A tyrosine in a proline-rich loop stands out in this site on the MKRN2 opposite strand protein from Patella. A 68-residue minibinder reaches it with its first and third helices.

Target sequence, possibly one domain of the protein: MQNQSELRCFQHCDRSTNIICFDVPEHCPLCGKNTSETESRIPPYILPSPIAAAVKWPRSLVLKPTDGDFLCDFTKTSNLHIGVTDSTGTVYDFDEYGLHVGSPWLRCIQVPVLSPGDIDISDWDNILFHYAKPNNWTQTRYHEMNNNCFDFVLGFLRSIPHLATIPSLSNKRTFCDDFVVRKTMKISQYISLYKQVLQNGSVCQKT

Starting binder: SRELWVRLLERLLEAIVASEAGDPDAKRIFREALDQAKREFSPGAVDDMKRQIRLFLGLLNVDPAEFL

A model of the two together, with the target as the first chain:
């Protein structure tokens, strides 16, 4: 139910067909033979997921649907929520209830804005800690249009000298177009495949 | 050999993210890892490897020419 199963891929009897599944089916969907008693052409391997728990991505921007998650009910019109992780993967986010620190984000994506070597780990954590004071990010200061989760994240990024000069981080609309929308569109085929496997048990794809 | 493929796809995912963040070395580092892996396999296995990488890139809407 809440477990994110890992997608696996294998080829059994046909070099032109990938079989995508969570669990290897007992019988090959193409030839009907027992998969545990026959040799697969390409043995099952795990497809890495672009969707994971935020703890996987320290010093990062993380994005999830405001309601639900990417693997269930996400659409192009879904509202999105954004947060910042520190060096331990702890999420800082701001919503209509104020500042949250350490909420579990189990199914999110990374929005990359920094190369791994661009900033000292202690600088990121120190800047984030001093920026994210609860008295500055209160429920009463939240405004859906003028002071929301994206304003929280962009304010943080602008306090980092290297990032302050990047034009696509200059305003909320540009940031959403250049980083957020583009990233969500890139995972759409993965989401579609995941949903098909969930519904059908396995999916066969011609290569 | 299956373990190598999983590691290669994990490195590819990392390289895609690093490239999106503007790391100028991300694609080169992945290609070096792919070239090393190719030295350990037959021509047929290399062909299979490339096809599986294309599957993964397609799932993430990445042009294969960027990394292959």

That tyrosine is the target's Tyr45, and the binder's Arg2, Trp5, Leu9 and Gln52 all begin against it. Each round mutates the current lead, initially the starting binder. Every structure and outcome here comes from a computed prediction of how the chains meet, not from measurement.

## Round 1: positions 2 and 23

The first mutations are arginine 2 to isoleucine and aspartate 23 to serine. Arg2, in helix 1, rests on target Pro44 and Tyr45, while loop residue Asp23 makes a backbone hydrogen bond to target Ser115.

Predicted binding is unchanged, so neither is kept. Ile2 lies against target Pro43 and Tyr45, and Ser23 only grazes Ser115, suggesting that the hydrogen bond adds little.

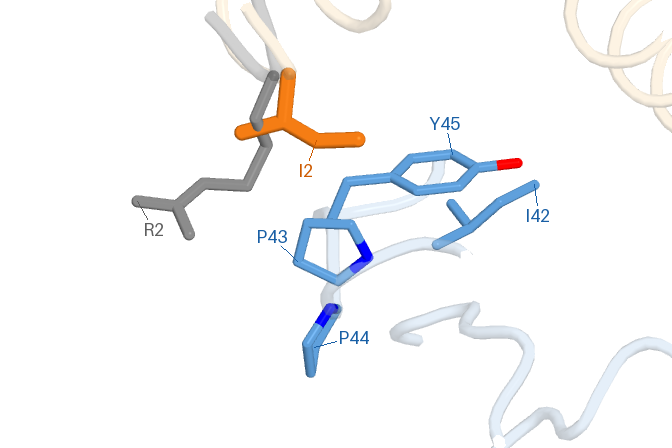
Arginine 2 (gray) to isoleucine (orange), with target Ile42, Pro43, Pro44 and Tyr45 in blue. The close-ups each come from a single predicted structure, whose polar contacts are dashed; the description keeps to bonds found in a majority of the models.

## Round 2: position 55

Leucine 55 to isoleucine alters a helix 3 residue that skims target Cys9, Asn18, Ile20, Tyr45, Leu47 and Gln205.

This is expected neither to help nor to hurt, and leucine stays. Ile55 leans on target Thr207, apparently an even trade.

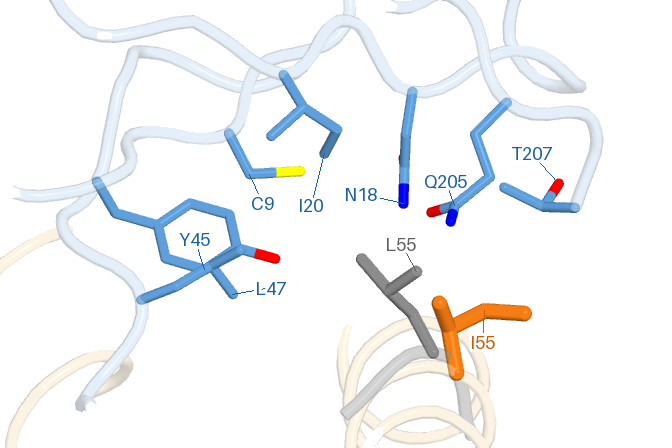
Leucine 55 to isoleucine, with target Asn18, Ile20, Leu47 and Thr207.

## Round 3: position 58

Glycine 58 to serine adds a side chain where helix 3 just brushes target Gln189.

The prediction holds steady, as does the current lead. Serine makes equally faint contact, so it probably has little to act on.

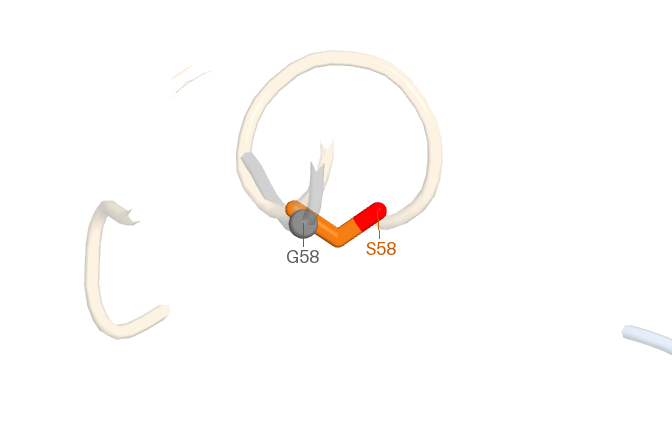
Glycine 58 to serine, with no target residue near enough to show.

## Round 4: positions 9 and 10

Helix 1 takes leucine 9 to tyrosine and glutamate 10 to tyrosine. Both original residues touch target Pro48, and Leu9 also meets Tyr45.

Predicted binding is about the same, and the pair is dropped. The binder shifts: Tyr9 retains Tyr45, Tyr10 has no stable partner, and Arg2 gains a salt bridge to target Glu39. Gains and losses may cancel.

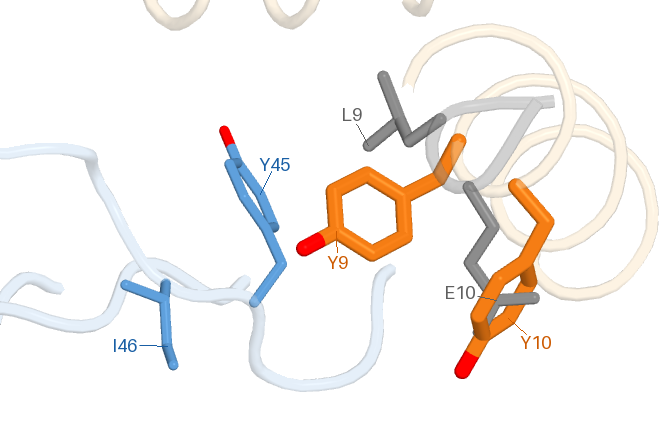
Leucine 9 and glutamate 10 to tyrosine near target Tyr45 and Ile46, with the old binder overlaid on the new pose.

## Round 5: positions 2 and 58

Arginine 2 to leucine comes with glycine 58 to glutamine. Arg2 lies on target Pro44 and Tyr45, and Gly58 scarcely reaches Gln189.

The variant is expected to be no stronger or weaker, so it is set aside. Leu2 meets target Pro43, while Gln58 remains marginal. Helix 3 gains some packing but loses a backbone hydrogen bond to target Tyr190, perhaps a balanced exchange.

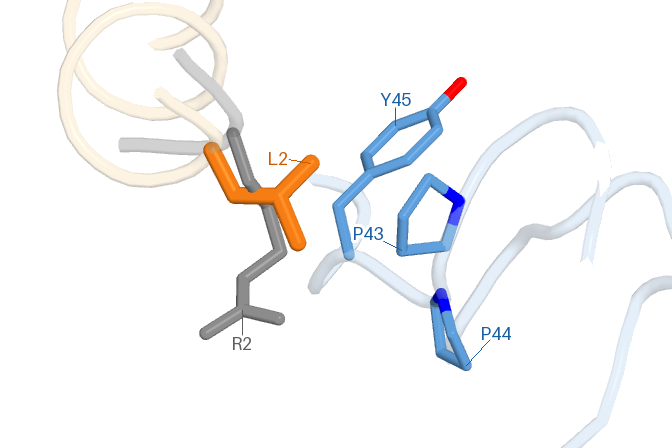
Arginine 2 to leucine, beside target Pro43, Pro44 and Tyr45.

## Round 6: positions 2 and 13

Arginine 2 to leucine returns, now with leucine 13 to tyrosine. These helix 1 residues touch the target loop, Arg2 at Pro44 and Tyr45, Leu13 at Pro50.

With predicted binding unchanged, the current lead stands. Leu2 contacts Tyr45 and Tyr13 stays on Pro50, where the ring seems to do leucine's job.

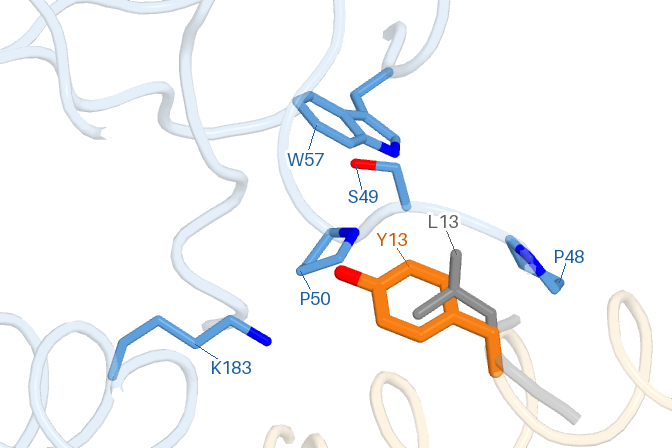
Leucine 13 to tyrosine, with target Pro48, Pro50 and Trp57.

## Round 7: positions 51 and 55

Helix 3 receives arginine 51 to glutamate and leucine 55 to phenylalanine. Arg51 sits near another positive charge, target Arg15, while Leu55 only skims its neighbors, including target Ile20 and Leu47.

The pair is predicted to improve binding, and this variant becomes the current lead. Glu51 hydrogen-bonds to target Gln11 and Thr207, and Phe55 settles against Ile20 and Leu47. Relief of charge repulsion and fuller hydrophobic packing are both plausible reasons, but neither mutation can be credited alone.

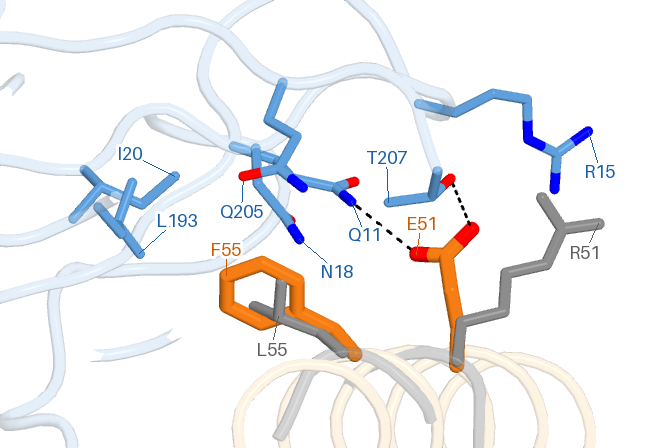
Arginine 51 to glutamate and leucine 55 to phenylalanine, with target Gln11, Arg15, Ile20 and Thr207.

## Round 8: position 59

Next is leucine 59 to isoleucine, in helix 3. Leu59 touches target Leu193 and shares a backbone-to-backbone hydrogen bond with Tyr190.

No change in binding is predicted, and leucine remains. Ile59 preserves both contacts, as one might expect when the side chains are similar and the bond uses only backbone atoms.

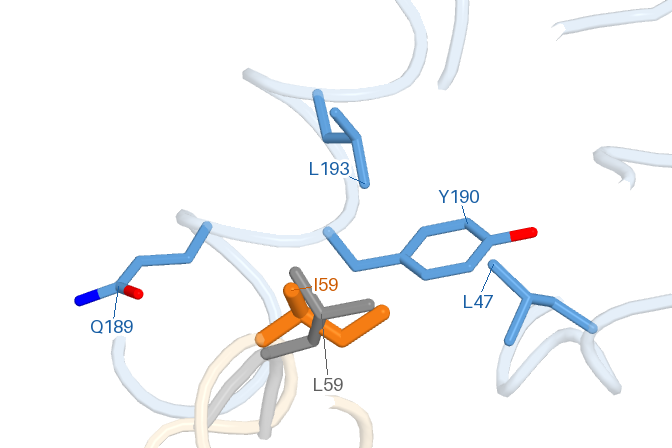
Leucine 59 to isoleucine, among target Leu47, Gln189, Tyr190 and Leu193.

## Round 9: position 55

Phenylalanine 55 to tyrosine adds a hydroxyl to the ring lying on target Ile20 and Leu47.

Predicted binding stays level, so Phe55 is retained. Tyr55 keeps Ile20 but exchanges Leu47 for packing and a hydrogen bond with target Gln205. That bond may merely repay the cost of taking polar groups away from water.

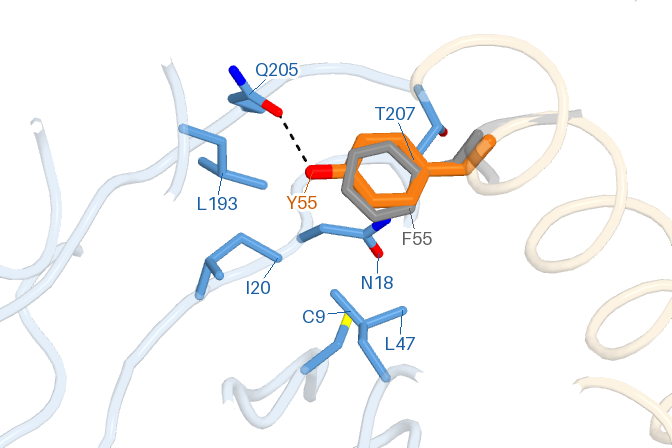
Phenylalanine 55 to tyrosine, with target Ile20, Leu47 and Gln205.

## Round 10: position 19

Serine 19 to alanine changes a helix 1 residue with no lasting target contact.

The result is expected to be a stronger binder and takes over as the current lead. Ala19 does not engage the target either, yet helix 1 sits differently. Arg2 forms a salt bridge with target Glu39, Glu10 moves from Pro48 to Tyr45 and Ile46, and Leu13 leaves Pro50 for Tyr45 and Pro48. Alanine favors helices more than serine does, so the benefit may be indirect; no contact at position 19 explains it.

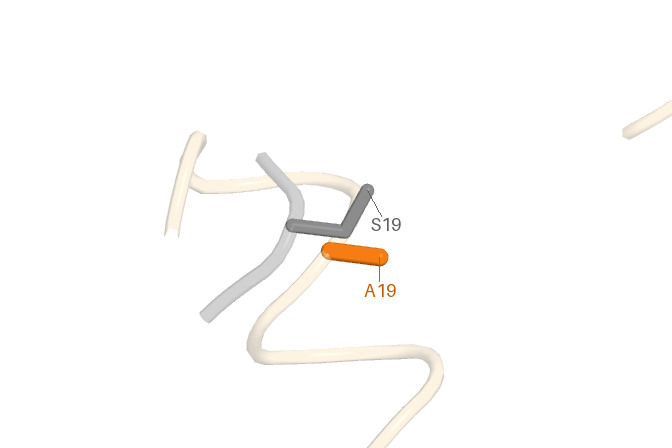
Serine 19 to alanine, with the old binder overlaid on the new pose and no target residue close enough to draw.

## Round 11: position 55

Phenylalanine 55 to serine removes the ring from target Ile20 and Leu47.

Predicted binding is essentially unchanged, and the current lead stays. Ser55 hydrogen-bonds to target Asn18. That may compensate, or the ring may matter less than its contacts imply.

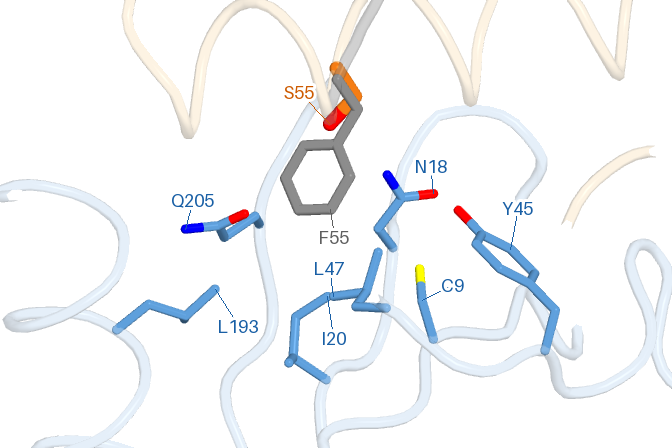
Phenylalanine 55 to serine, with target Asn18, Ile20 and Leu47.

## Round 12: positions 10 and 51

Glutamate 10 to phenylalanine accompanies glutamate 51 to threonine. Glu10 lies on target Tyr45 and Ile46, hydrogen-bonding to the latter's backbone. Glu51 by now only grazes target Arg41.

Together they are expected to make no difference, and neither is adopted. Phe10 covers target Ile46 and Pro48, while Thr51 meets Thr207. New packing may replace the lost hydrogen bond.

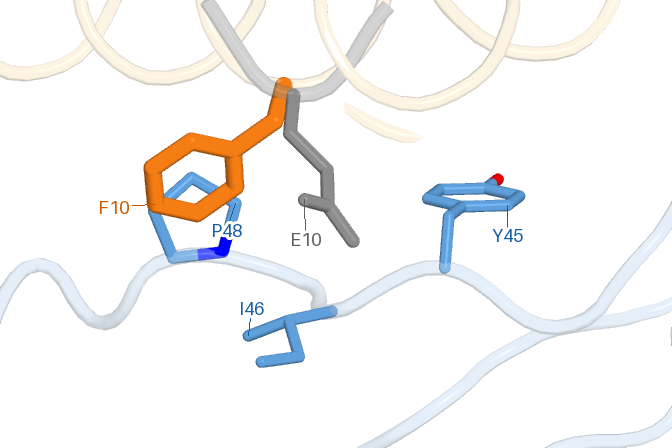
Glutamate 10 to phenylalanine, beside target Tyr45, Ile46 and Pro48.

## Round 13: positions 12 and 51

This round pairs leucine 12 to threonine with glutamate 51 to lysine. Leu12, in helix 1, has no consistent target partner, and Glu51 has just its faint contact with target Arg41.

The prediction does not move, nor does the current lead. Neither new residue holds a target contact. Tolerance of a reversed charge suggests that position 51 matters little in this pose.

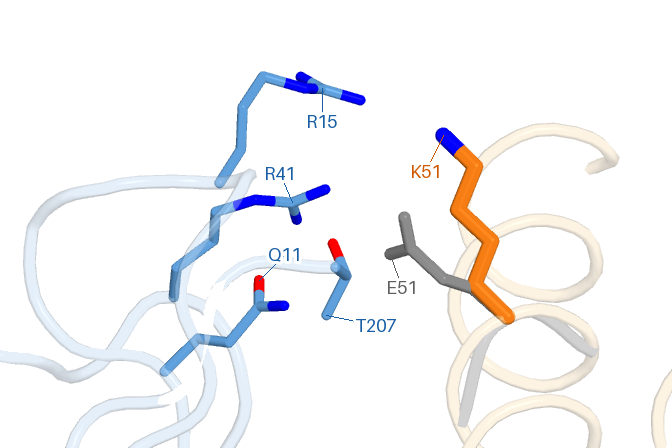
Glutamate 51 to lysine, with target Gln11, Arg15, Arg41 and Thr207.

## Round 14: positions 10 and 56

Glutamate 10 to leucine is combined with phenylalanine 56 to leucine. Glu10 holds target Tyr45 and Ile46, while Phe56 reaches Leu47 and Pro48 from helix 3.

Predicted binding is greatly reduced, and both are discarded. Leu10 touches Tyr45 and Pro48 without the backbone hydrogen bond, and Leu56 moves to Tyr45. The binder's Leu13 loses Tyr45, and its Glu14 and Val17 lose Pro48. Changing both helices at once may loosen their grip on this loop, though the blame cannot be divided.

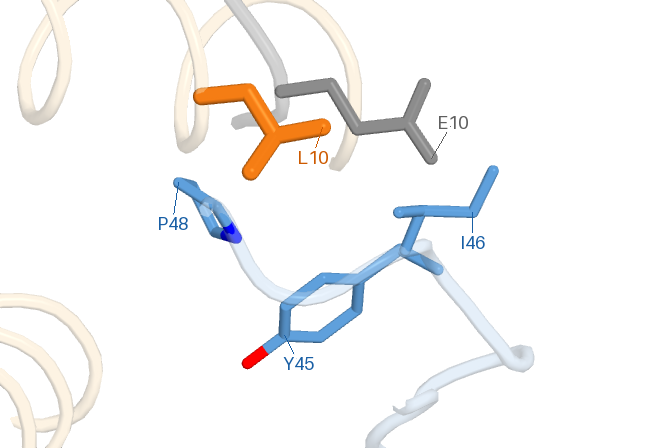
Glutamate 10 to leucine, beside target Tyr45, Ile46 and Pro48.

## Round 15: positions 2 and 55

Here the mutations are arginine 2 to lysine and phenylalanine 55 to leucine. Arg2 pairs with target Glu39, touches Pro43 and hydrogen-bonds to the Ser40 backbone. Phe55 rests on target Ile20 and Leu47.

Binding is predicted to be much the same, so neither carries forward. Lys2 keeps only the salt bridge and Leu55 makes glancing contacts, which suggests that the lost interactions are dispensable here.

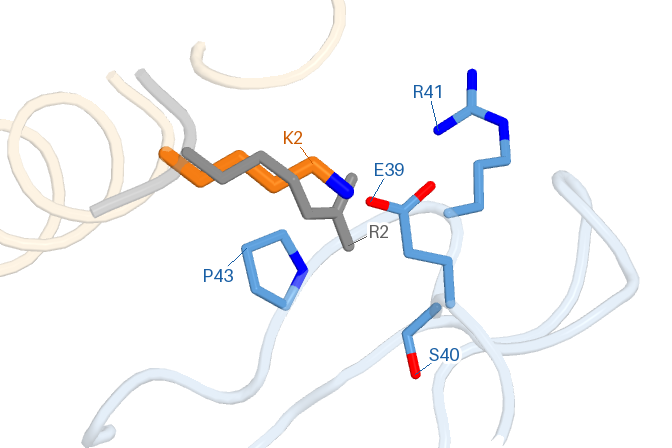
Arginine 2 to lysine, with target Glu39, Ser40, Arg41 and Pro43.

## Round 16: position 55

Phenylalanine 55 to isoleucine puts a branched side chain in place of the ring on target Ile20 and Leu47.

It is expected neither to help nor to hurt, and phenylalanine stays. Ile55 again finds target Thr207. This position seems to offer different side chains different partners.

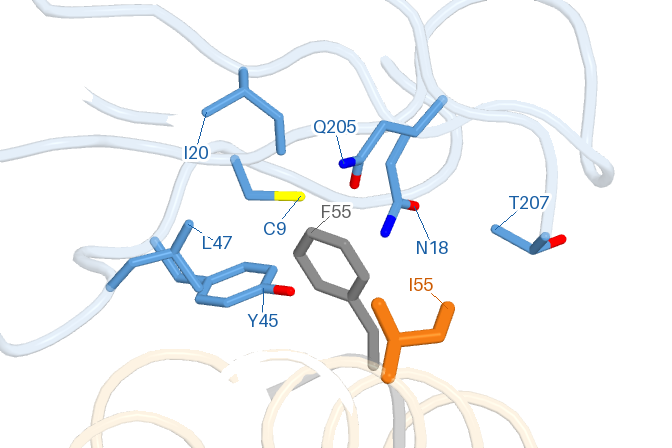
Phenylalanine 55 to isoleucine, with target Ile20, Leu47 and Thr207.

## Round 17: position 56

Phenylalanine 56 to asparagine swaps the ring against target Leu47 and Pro48 for a small amide.

Predicted binding is unchanged, leaving the current lead in place. Asn56 keeps Pro48 and hydrogen-bonds to target Tyr45, possibly offsetting lost packing. Losing the ring is therefore unlikely to be the whole explanation for round 14.

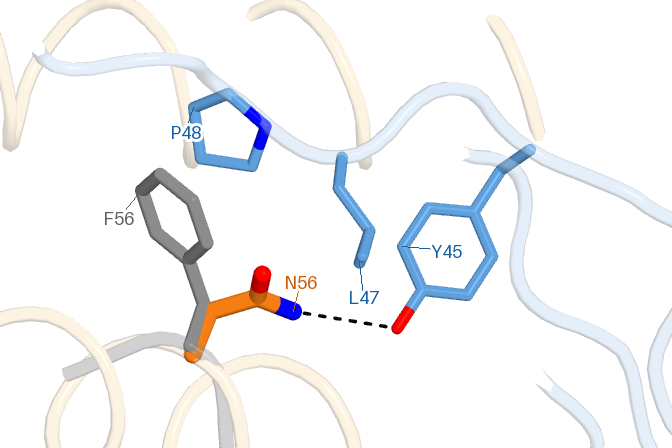
Phenylalanine 56 to asparagine, with target Tyr45, Leu47 and Pro48.

## What the predictions favor

The best design is the lead from round 10, carrying serine 19 to alanine, arginine 51 to glutamate and leucine 55 to phenylalanine. It is expected to be a far stronger binder than the start, and its interface is modelled with confidence.

Final binder: SRELWVRLLERLLEAIVAAEAGDPDAKRIFREALDQAKREFSPGAVDDMKEQIRFFLGLLNVDPAEFL

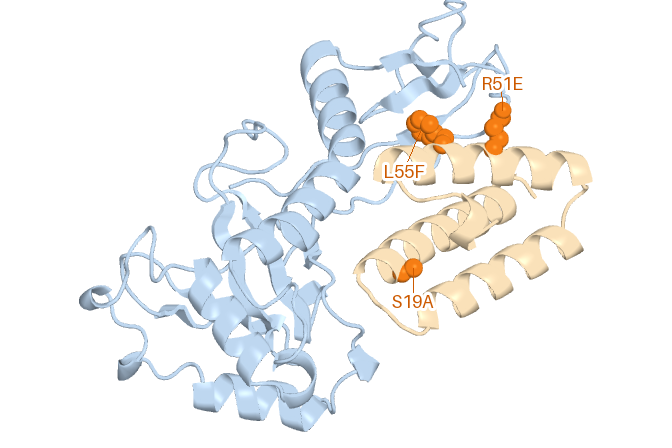
The final complex, with the target pale blue, the binder pale orange and the side chains that differ from the start as orange spheres.

The predictions favor two helices gripping the target loop around Tyr45 and Pro48. Helix 1 supplies hydrophobic Trp5, Val6, Leu9, Leu13 and Val17, plus Glu10's hydrogen bond to the target backbone. Helix 3 supplies Phe56, Leu60 and the amide of Gln52, which bonds to target Asn18 and Tyr45. Around them, the binder's Arg2, Glu14, Glu20 and Asp48 pair with target Glu39, Lys56, Lys186 and Arg41, respectively. Many of these positions are never mutated, so their preferences are inferred from contacts alone.

Alanine is favored over serine at binder position 19, and leucine or isoleucine suits position 59, against target Leu193. Glu51 and Phe55 are predicted to help when introduced together, yet both positions later accept quite different side chains, and position 2 is similarly forgiving. Positions 10 and 56 deserve more care: an aromatic ring is tolerated at 10 and asparagine at 56, but the predictions argue strongly against placing leucine at both.